# Reading an Acidic Loop: A Nanobody on a SpoIIAA-like Protein

One glutamate gives this site its character. It sits on a loop of the target, a SpoIIAA-like protein from *Roseivirga pacifica*, with a valine and a leucine right after it and greasy strands nearby. The binder, a nanobody, must therefore satisfy a negative charge and cover hydrophobic surface at once. All structures and outcomes here are computed; none has been measured.

Target sequence: MKTQKTIALVEGYVYANYHVEKDVLVVVAFGKRADYSIENHIVSIEAYQRVKKVCVELGLKKMLIVSEVLGRIFITELKAMKDHIMRIDPSVSKGIKVVLVDTNYGSYLDNLFVEQTVISKGVEFRVFHDEAKGREWIGL

Starting nanobody: QVQLVESGGGLVQAGGSLRLSCAASGSGFSTSPVGWYRQAPGKQRELVAAISSRGFTNYADSVKGRFTLSRDNAKNTVYLQMNSLKPEDTAVYYCNVQSYEEYWGQGTQVTVSS

Computed backbone of the complex, before any changes:
């Protein structure tokens, strides 16, 4: 039986396909951001909480997210993104080792900029541009 | 560095079909998502279809069921099959690859006459 599924993170715009490899939930995000506003980006961040709950329901403690979403956050909104991350309840995430691979280099730099903010919430988290390095780090 | 060349545009009657190609040179194509955008005169550029490096696709509502996006990573090429074309599809079509940086082609004109 396949465990592969596709769900909407932002209906009409951003989707995630997930499947299991070894002990890792592998998630590929794709599509395009509705616009570049911080509000729509925050909605996408919060939608990943549903994917983290899938990881828990499957009894997994590792998640690899490969982001191929078209579009980019403007650098000037990164402070607001950090502030939002600080307000998120980390309880679902604290049991899961998370790797984010961002194939868009600009988005990779944006997420790398907030990496320490996520870690400061007690979440085991790393950001890569190169999928092969992300897979190696998480044991794939 | 990625360079993109669109081709396959032209003039076609309503109800007809065209197949656009986006050929990429350079490294990183096979690991990158590709989007097709279009821009009609006086309008903002809009996403028509996107395909992930693994072949997952997303379409604008206006083209669902009529357009099919596919990729051939061995040839570093993405194809947009456009069927049942309407005058409203008239636009310059641009290919976009997001890898190290964001890359755009020069565009190919599609004109659908009634």
């Amino acid at each position: 039986m396949k465990t592969q599924k596709t769900i909407a993170l932002v209906e009409g715009y951003v989707y995630a396909n997930y499947h299991v490899e070894k002990d890792v939930l592998v998630v590929v995000a794709f599509g395009k951001r509705a616009d570049y506003s911080i509000e729509n980006h925050i909605v996408s961040i919060e939608a990943y909480q549903r994917v983290k709950k899938v990881c828990v329901e499957l009894g997994l403690k590792k998640m690899l997210i490969v982001s191929e979403v078209l579009g980019r956050i403007f650098i000037t909104e990164l402070k607001a993104m950090k502030d939002h991350i600080m307000r998120i309840d980390p309880s679902v995430s604290k049991g899961i080792k998370v790797v984010l691979v961002d194939t868009n280099y600009g988005s990779y730099l944006d997420n790398l900029f907030v990496e320490q903010t996520v870690i400061s919430k007690g979440v085991e988290f790393r950001v890569f541009h190169d999928e092969a390095k992300g897979r190696e780090w998480i044991g794939l | 560095q990625v360079q993109l060349v669109e081709s396959g545009g032209g003039l076609v009657q309503a109800g007809g079909s065209l197949r656009l190609s986006c050929a990429a040179s350079g490294s990183g194509f096979s690991t990158s998502p590709v989007g097709w955008y279009r821009q009609a005169p006086g309008k903002q550029r809009e996403l028509v279809a996107a395909i992930s490096s693994r072949g997952f696709t997303n379409y604008a509502d206006s083209v669902k069921g009529r357009f099919t996006l596919s990729r051939d990573n061995a040839k570093n090429t993405v194809y947009l099959q456009m069927n049942s074309l309407k005058p409203e599809d008239t636009a310059v079509y641009y290919c976009n690859v997001q890898s190290y940086e964001e890359y755009w082609g020069q565009g190919t004109q599609v004109t659908v006459s009634s």

Numbering runs sequentially along each chain. The glutamate is target E68. Binder R54, in the second CDR loop, forms a salt bridge with E68 and E131, and binder S53 hydrogen-bonds to E68. Binder F56 covers target N17, V28 and F30, while the third loop's Q98, S99 and Y100 reach target L70, G71, N104 and Y105. Each edit below is made on the best design so far.

## P33F

P33 lies in the binder's first CDR loop, against target E68 and L70. The edit replaces a compact, rigid ring with a larger aromatic one. The binder is altered by P33F, and its predicted grip on the target is thereby greatly loosened. The starting design stands. The model finds no convincing placement for F33, perhaps because the bulkier side chain does not fit the space proline fills.

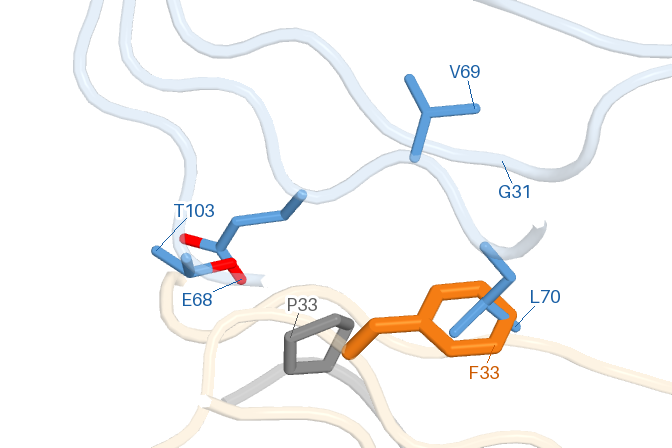
P33F beside target E68 and L70, with the old side chain gray, the new one orange and the target's residues blue. These views use one predicted model apiece and draw its polar contacts as dashes; only those that persist from model to model count as bonds in the text.

## F56S

F56, in the second loop, lies over target N17, V28 and F30. Serine is small and polar. As a result of F56S, predicted affinity toward the target is lost, by a wide margin, and the edit is dropped. The binder no longer settles reliably on the site. Serine probably offers too little hydrophobic surface to V28 and F30.

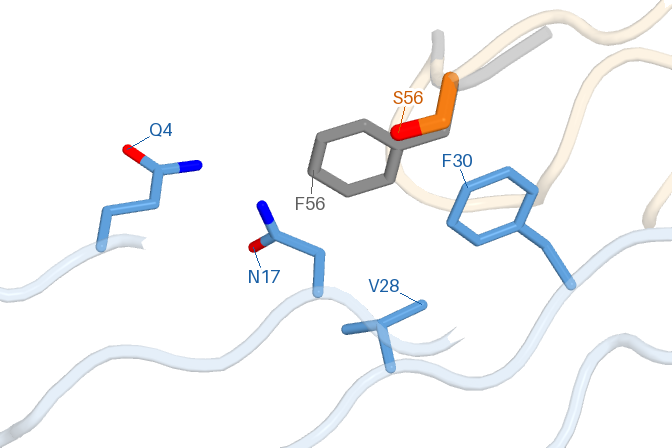
F56S at target N17, V28 and F30.

## T57I, N58S, Y100L

Three edits come together. T57 only grazes target F30, N58 rests on target Y15, and Y100 in the third loop lies against target Y105. Scored T57I, N58S and Y100L together. Predicted verdict: heavy loss. The best design so far is unchanged. No dependable pose remains, so no new contacts can be read. Two of the edits shorten side chains that touch the target, which may contribute, but the trio cannot be separated here.

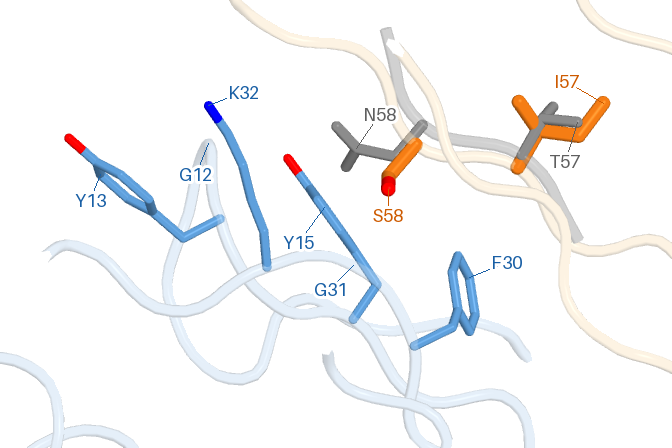
T57I and N58S near target Y15 and F30.

## P33V, G35Q, F56S

P33 touches target E68 and L70, G35 comes lightly near L70, and F56 covers N17, V28 and F30. In terms of binding the target, this trio presumably makes the binder far inferior to the running best, which is kept. The placement again becomes unreliable. F56S alone has already produced a collapse of this kind, so it may suffice here; P33V and G35Q remain unjudged.

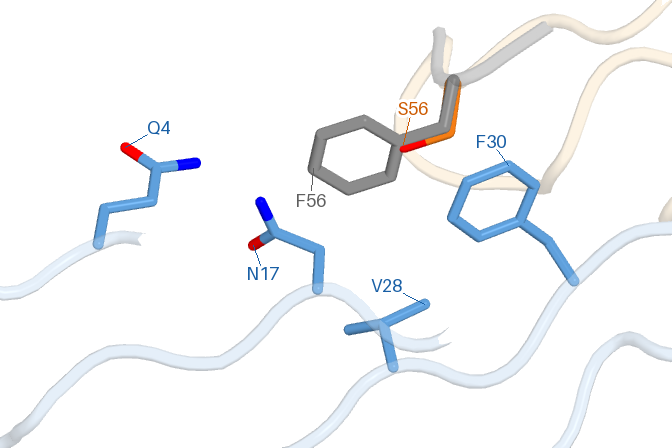
F56S, one of the three edits, at target N17, V28 and F30.

## T57V

T57 makes only slight contact with target F30. Valine keeps much the same shape but trades a hydroxyl for a methyl. The binder is altered by T57V, and its predicted grip on the target is thereby tightened. The edit is carried forward. V57 still only grazes F30, while binder A50 now rests on target G31. The direct contacts barely change, so they do not really explain the gain.

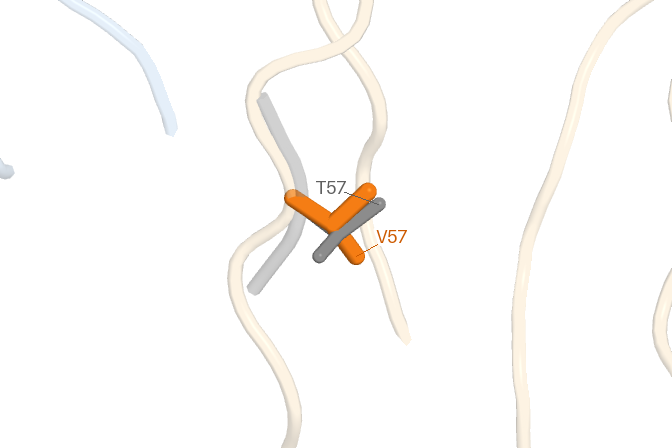
T57V in the second loop, with no target residue close enough to be drawn.

## S52G

In the new best design, S52 sits against target E68. Glycine removes its side chain altogether. As a result of S52G, predicted affinity toward the target is lost, and heavily; S52 is retained. The model offers no trustworthy pose. Losing one small side chain's contact seems too little to account for so large a drop, and the contacts supply no fuller reason.

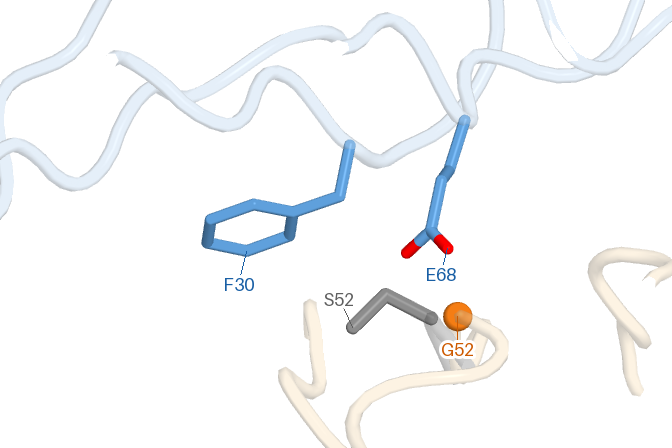
S52G near target E68 and F30.

## G35F, A50Y, S99L

Three small residues grow at once. G35 lightly touches target L70, A50 rests on G31, and S99 shares a backbone-to-backbone hydrogen bond with Y105. Scored G35F, A50Y and S99L together. Predicted verdict: severe loss, and the best design so far stays. The binder cannot be placed with confidence. Crowding is a plausible cause, though which residue matters most is unknown.

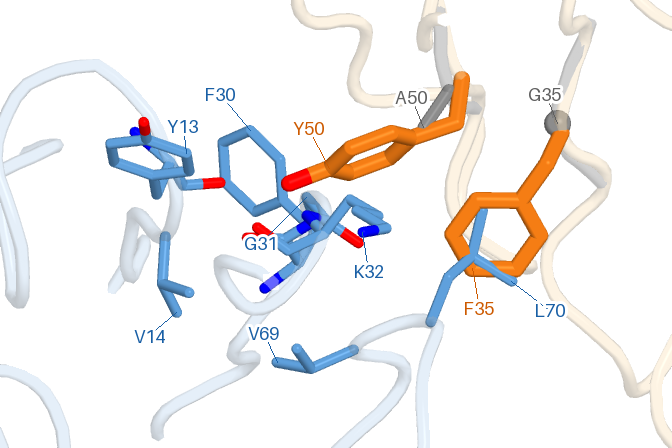
G35F and A50Y near target G31 and L70.

## F56V

F56 still covers target N17, V28 and F30. Valine is hydrophobic too, but smaller and not aromatic. In terms of binding the target, F56V presumably makes the binder far inferior to the running best, so phenylalanine is kept. No stable placement emerges. Hydrophobic character alone appears insufficient here; the size or aromaticity of the ring probably matters as well.

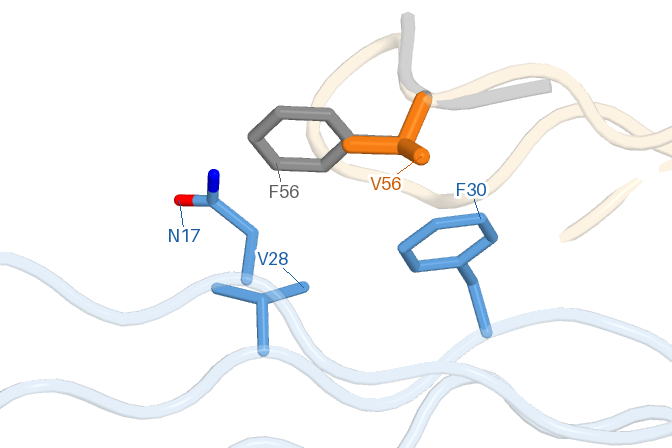
F56V at target N17, V28 and F30.

## S32R, V34Y, S99N

S32 brushes target E68, V34 brushes L70, and S99 keeps its backbone hydrogen bond with Y105. The binder is altered by S32R, V34Y and S99N, and its predicted grip on the target is thereby loosened. None is carried forward. R32 finds no lasting target contact despite its charge, Y34 still only skims L70, and N99 merely grazes N104 and G106. The missing bond to Y105 may contribute, but the edits cannot be told apart.

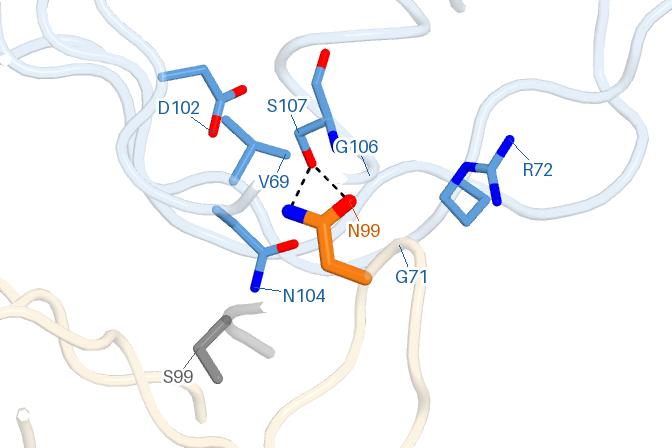
S99N, one of the three edits, near target N104 and G106.

## F56D

The same aromatic residue, lying on target N17, V28 and F30, now gives way to a short, negatively charged one. As a result of F56D, predicted affinity toward the target is lost, and the edit is set aside. D56 hydrogen-bonds to N17 and stays against F30, but its contact with V28 disappears. One polar bond probably does not repay the lost hydrophobic cover.

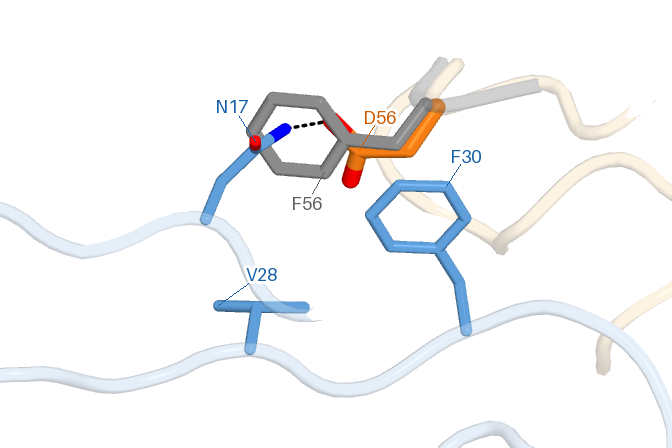
F56D at target N17, V28 and F30.

## Y100L

Y100 lies against target Y105. Leucine, seen earlier only within a trio, is now tested alone. Scored Y100L. Predicted verdict: loss, and tyrosine stays. L100 still rests on Y105, so the contact survives in outline. Leucine lacks an aromatic ring, which may make it a poorer partner for a tyrosine.

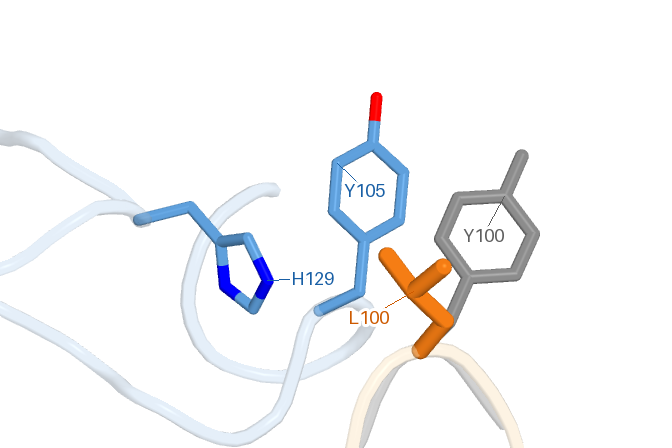
Y100L beside target Y105.

## S99K

S99 shares its backbone hydrogen bond with target Y105. Lysine adds a long, positively charged chain. In terms of binding the target, S99K presumably makes the binder inferior to the running best, which remains in place. K99 holds no steady contact, and the bond to Y105 is gone. Nearby, Q98's side chain exchanges the backbone of G71 for that of V69 and gains N104, while A50 leaves G31 and S52 leaves E68. The long chain may simply disturb a close fit.

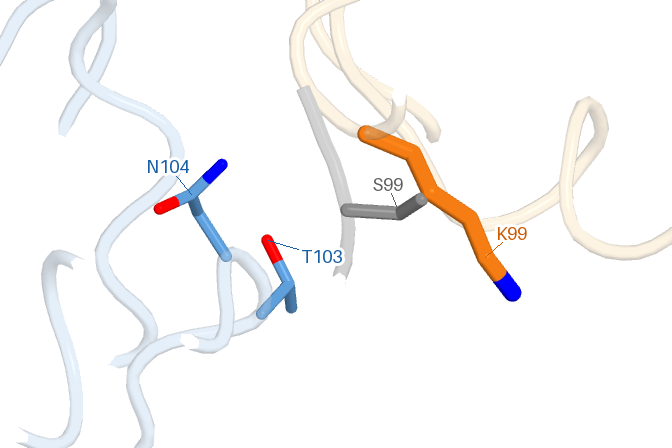
S99K near target T103 and N104.

## G35S

G35, in the first loop, makes only light contact with target L70. Serine is among the smallest side chains available. The binder is altered by G35S, and its predicted grip on the target is thereby greatly loosened. Glycine is kept. The pose is no longer dependable, which suggests that there is little room for any side chain here.

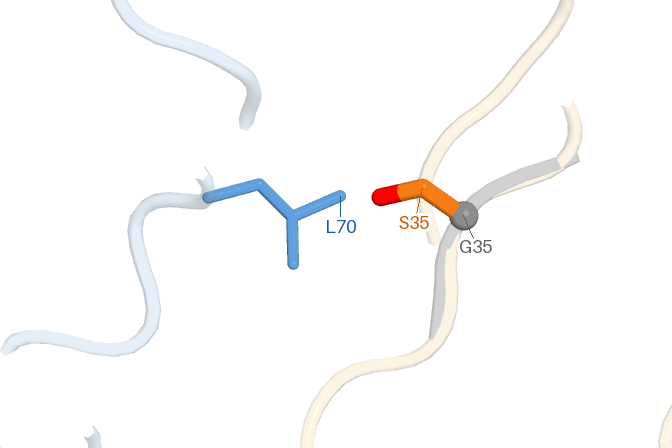
G35S near target L70.

## S53Y, F56Y, N96F

S53 hydrogen-bonds to target E68 through both backbone and side chain, F56 covers N17, V28 and F30, and N96 in the third loop only skims L70. All three become aromatic. As a result of S53Y, F56Y and N96F, predicted affinity toward the target is gained, and all three are carried forward.

Y53 keeps the backbone bond to E68. Y56 holds its predecessor's contacts and adds a hydrogen bond to N17, and F96 now lies firmly on L70. Elsewhere, P33 reaches V69, and S52 and the backbone of R54 each hydrogen-bond to E68, while Y37 leaves K32 and Q98 leaves L70. Added aromatic surface is a likely reason, but the credit stays shared.

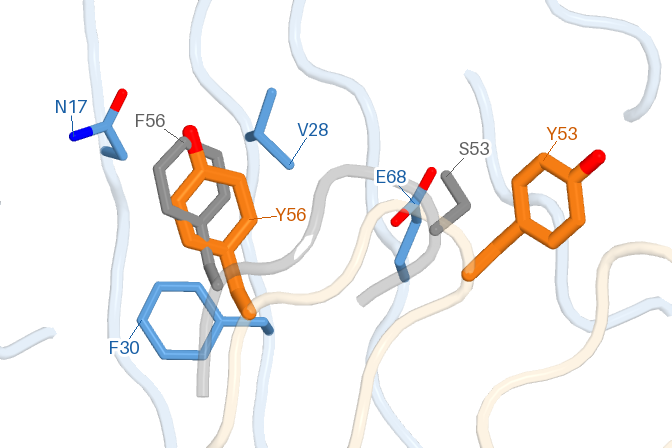
S53Y and F56Y near target N17, V28, F30 and E68.

## G35D

G35 returns, now facing a side chain both larger than serine's and negatively charged. Scored G35D. Predicted verdict: heavy loss, and glycine remains. No credible placement survives. Lack of space would again fit the result, and the charge may be unwelcome beside hydrophobic L70.

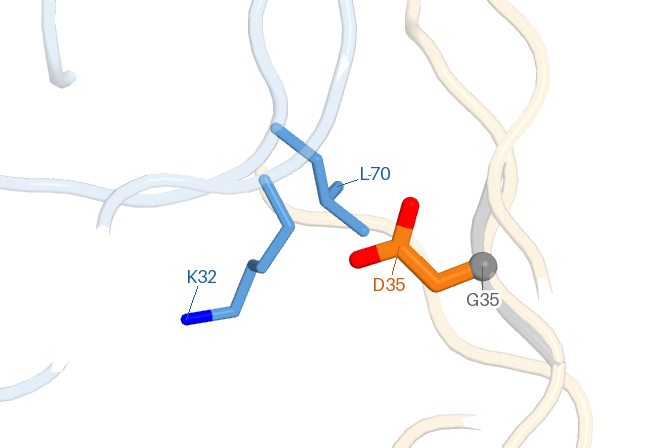
G35D near target K32 and L70.

## S52G, on the new background

S52 now both hydrogen-bonds to target E68 and rests against it. The edit is the one seen before, but its neighbors Y53 and Y56 are new, as is F96. In terms of binding the target, S52G presumably makes the binder superior to the running best, and it is carried forward. G52 only grazes E68, Y56 gives up its bond to N17, and the backbone of T31 gains one to T103. The altered surroundings may explain the reversal, though the contacts do not settle it.

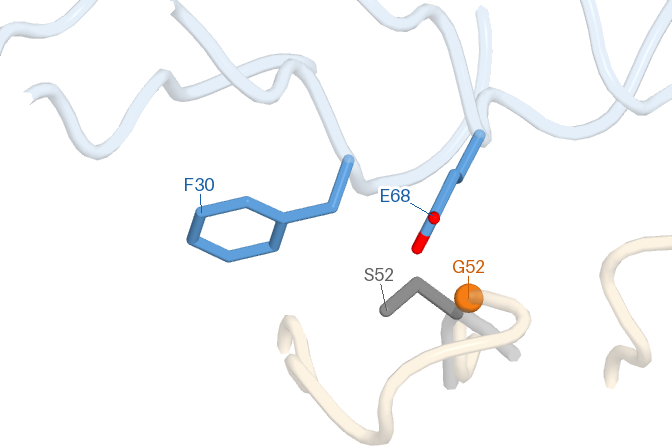
S52G near target E68 and F30.

## The Final Design

This last design is the overall best, and its predicted binding is far stronger than the starting one's. It carries S52G, S53Y, F56Y, T57V and N96F.

Final nanobody: QVQLVESGGGLVQAGGSLRLSCAASGSGFSTSPVGWYRQAPGKQRELVAAIGYRGYVNYADSVKGRFTLSRDNAKNTVYLQMNSLKPEDTAVYYCFVQSYEEYWGQGTQVTVSS

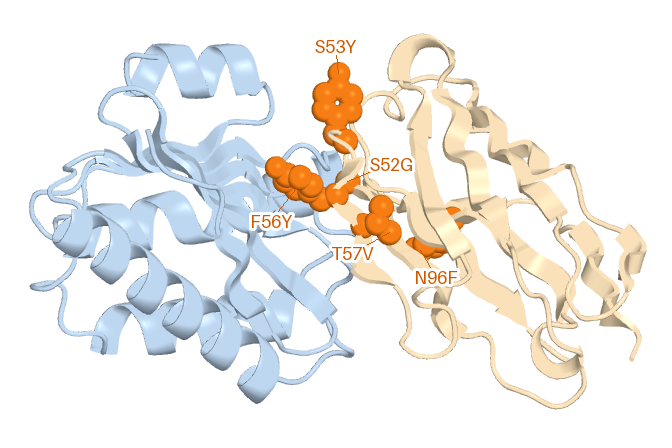
The whole complex, with the target pale blue, the binder pale orange and the side chains that differ from the start as orange spheres.

## What This Target Wants from a Binder

The predictions favor a positive charge facing E68 and E131. R54 supplies it throughout, although no edit tests that residue directly.

Position 56 has the clearest lesson: keep a large aromatic over N17, V28 and F30. Serine, valine and aspartate all lose, while tyrosine belongs to a winning trio. Aromatics at 53, near E68, and at 96, on L70, are promising for the same reason, but neither is tested alone.

Position 35 favors glycine; serine and aspartate each fail by themselves. At 33, proline suits the surface of E68, V69 and L70 better than phenylalanine does. At 99, serine is preferred to lysine, and the larger replacements tried in combinations also lose. At 100, tyrosine is favored over leucine, and in the final model it lies on R72.

Valine at 57 helps with little visible contact to explain it. Glycine at 52 depends on its surroundings: it fails in one background and gains in another. The predictions therefore favor retesting such an edit when its neighbors change, and avoiding bulk in the tight spots and small or charged side chains on the hydrophobic patch.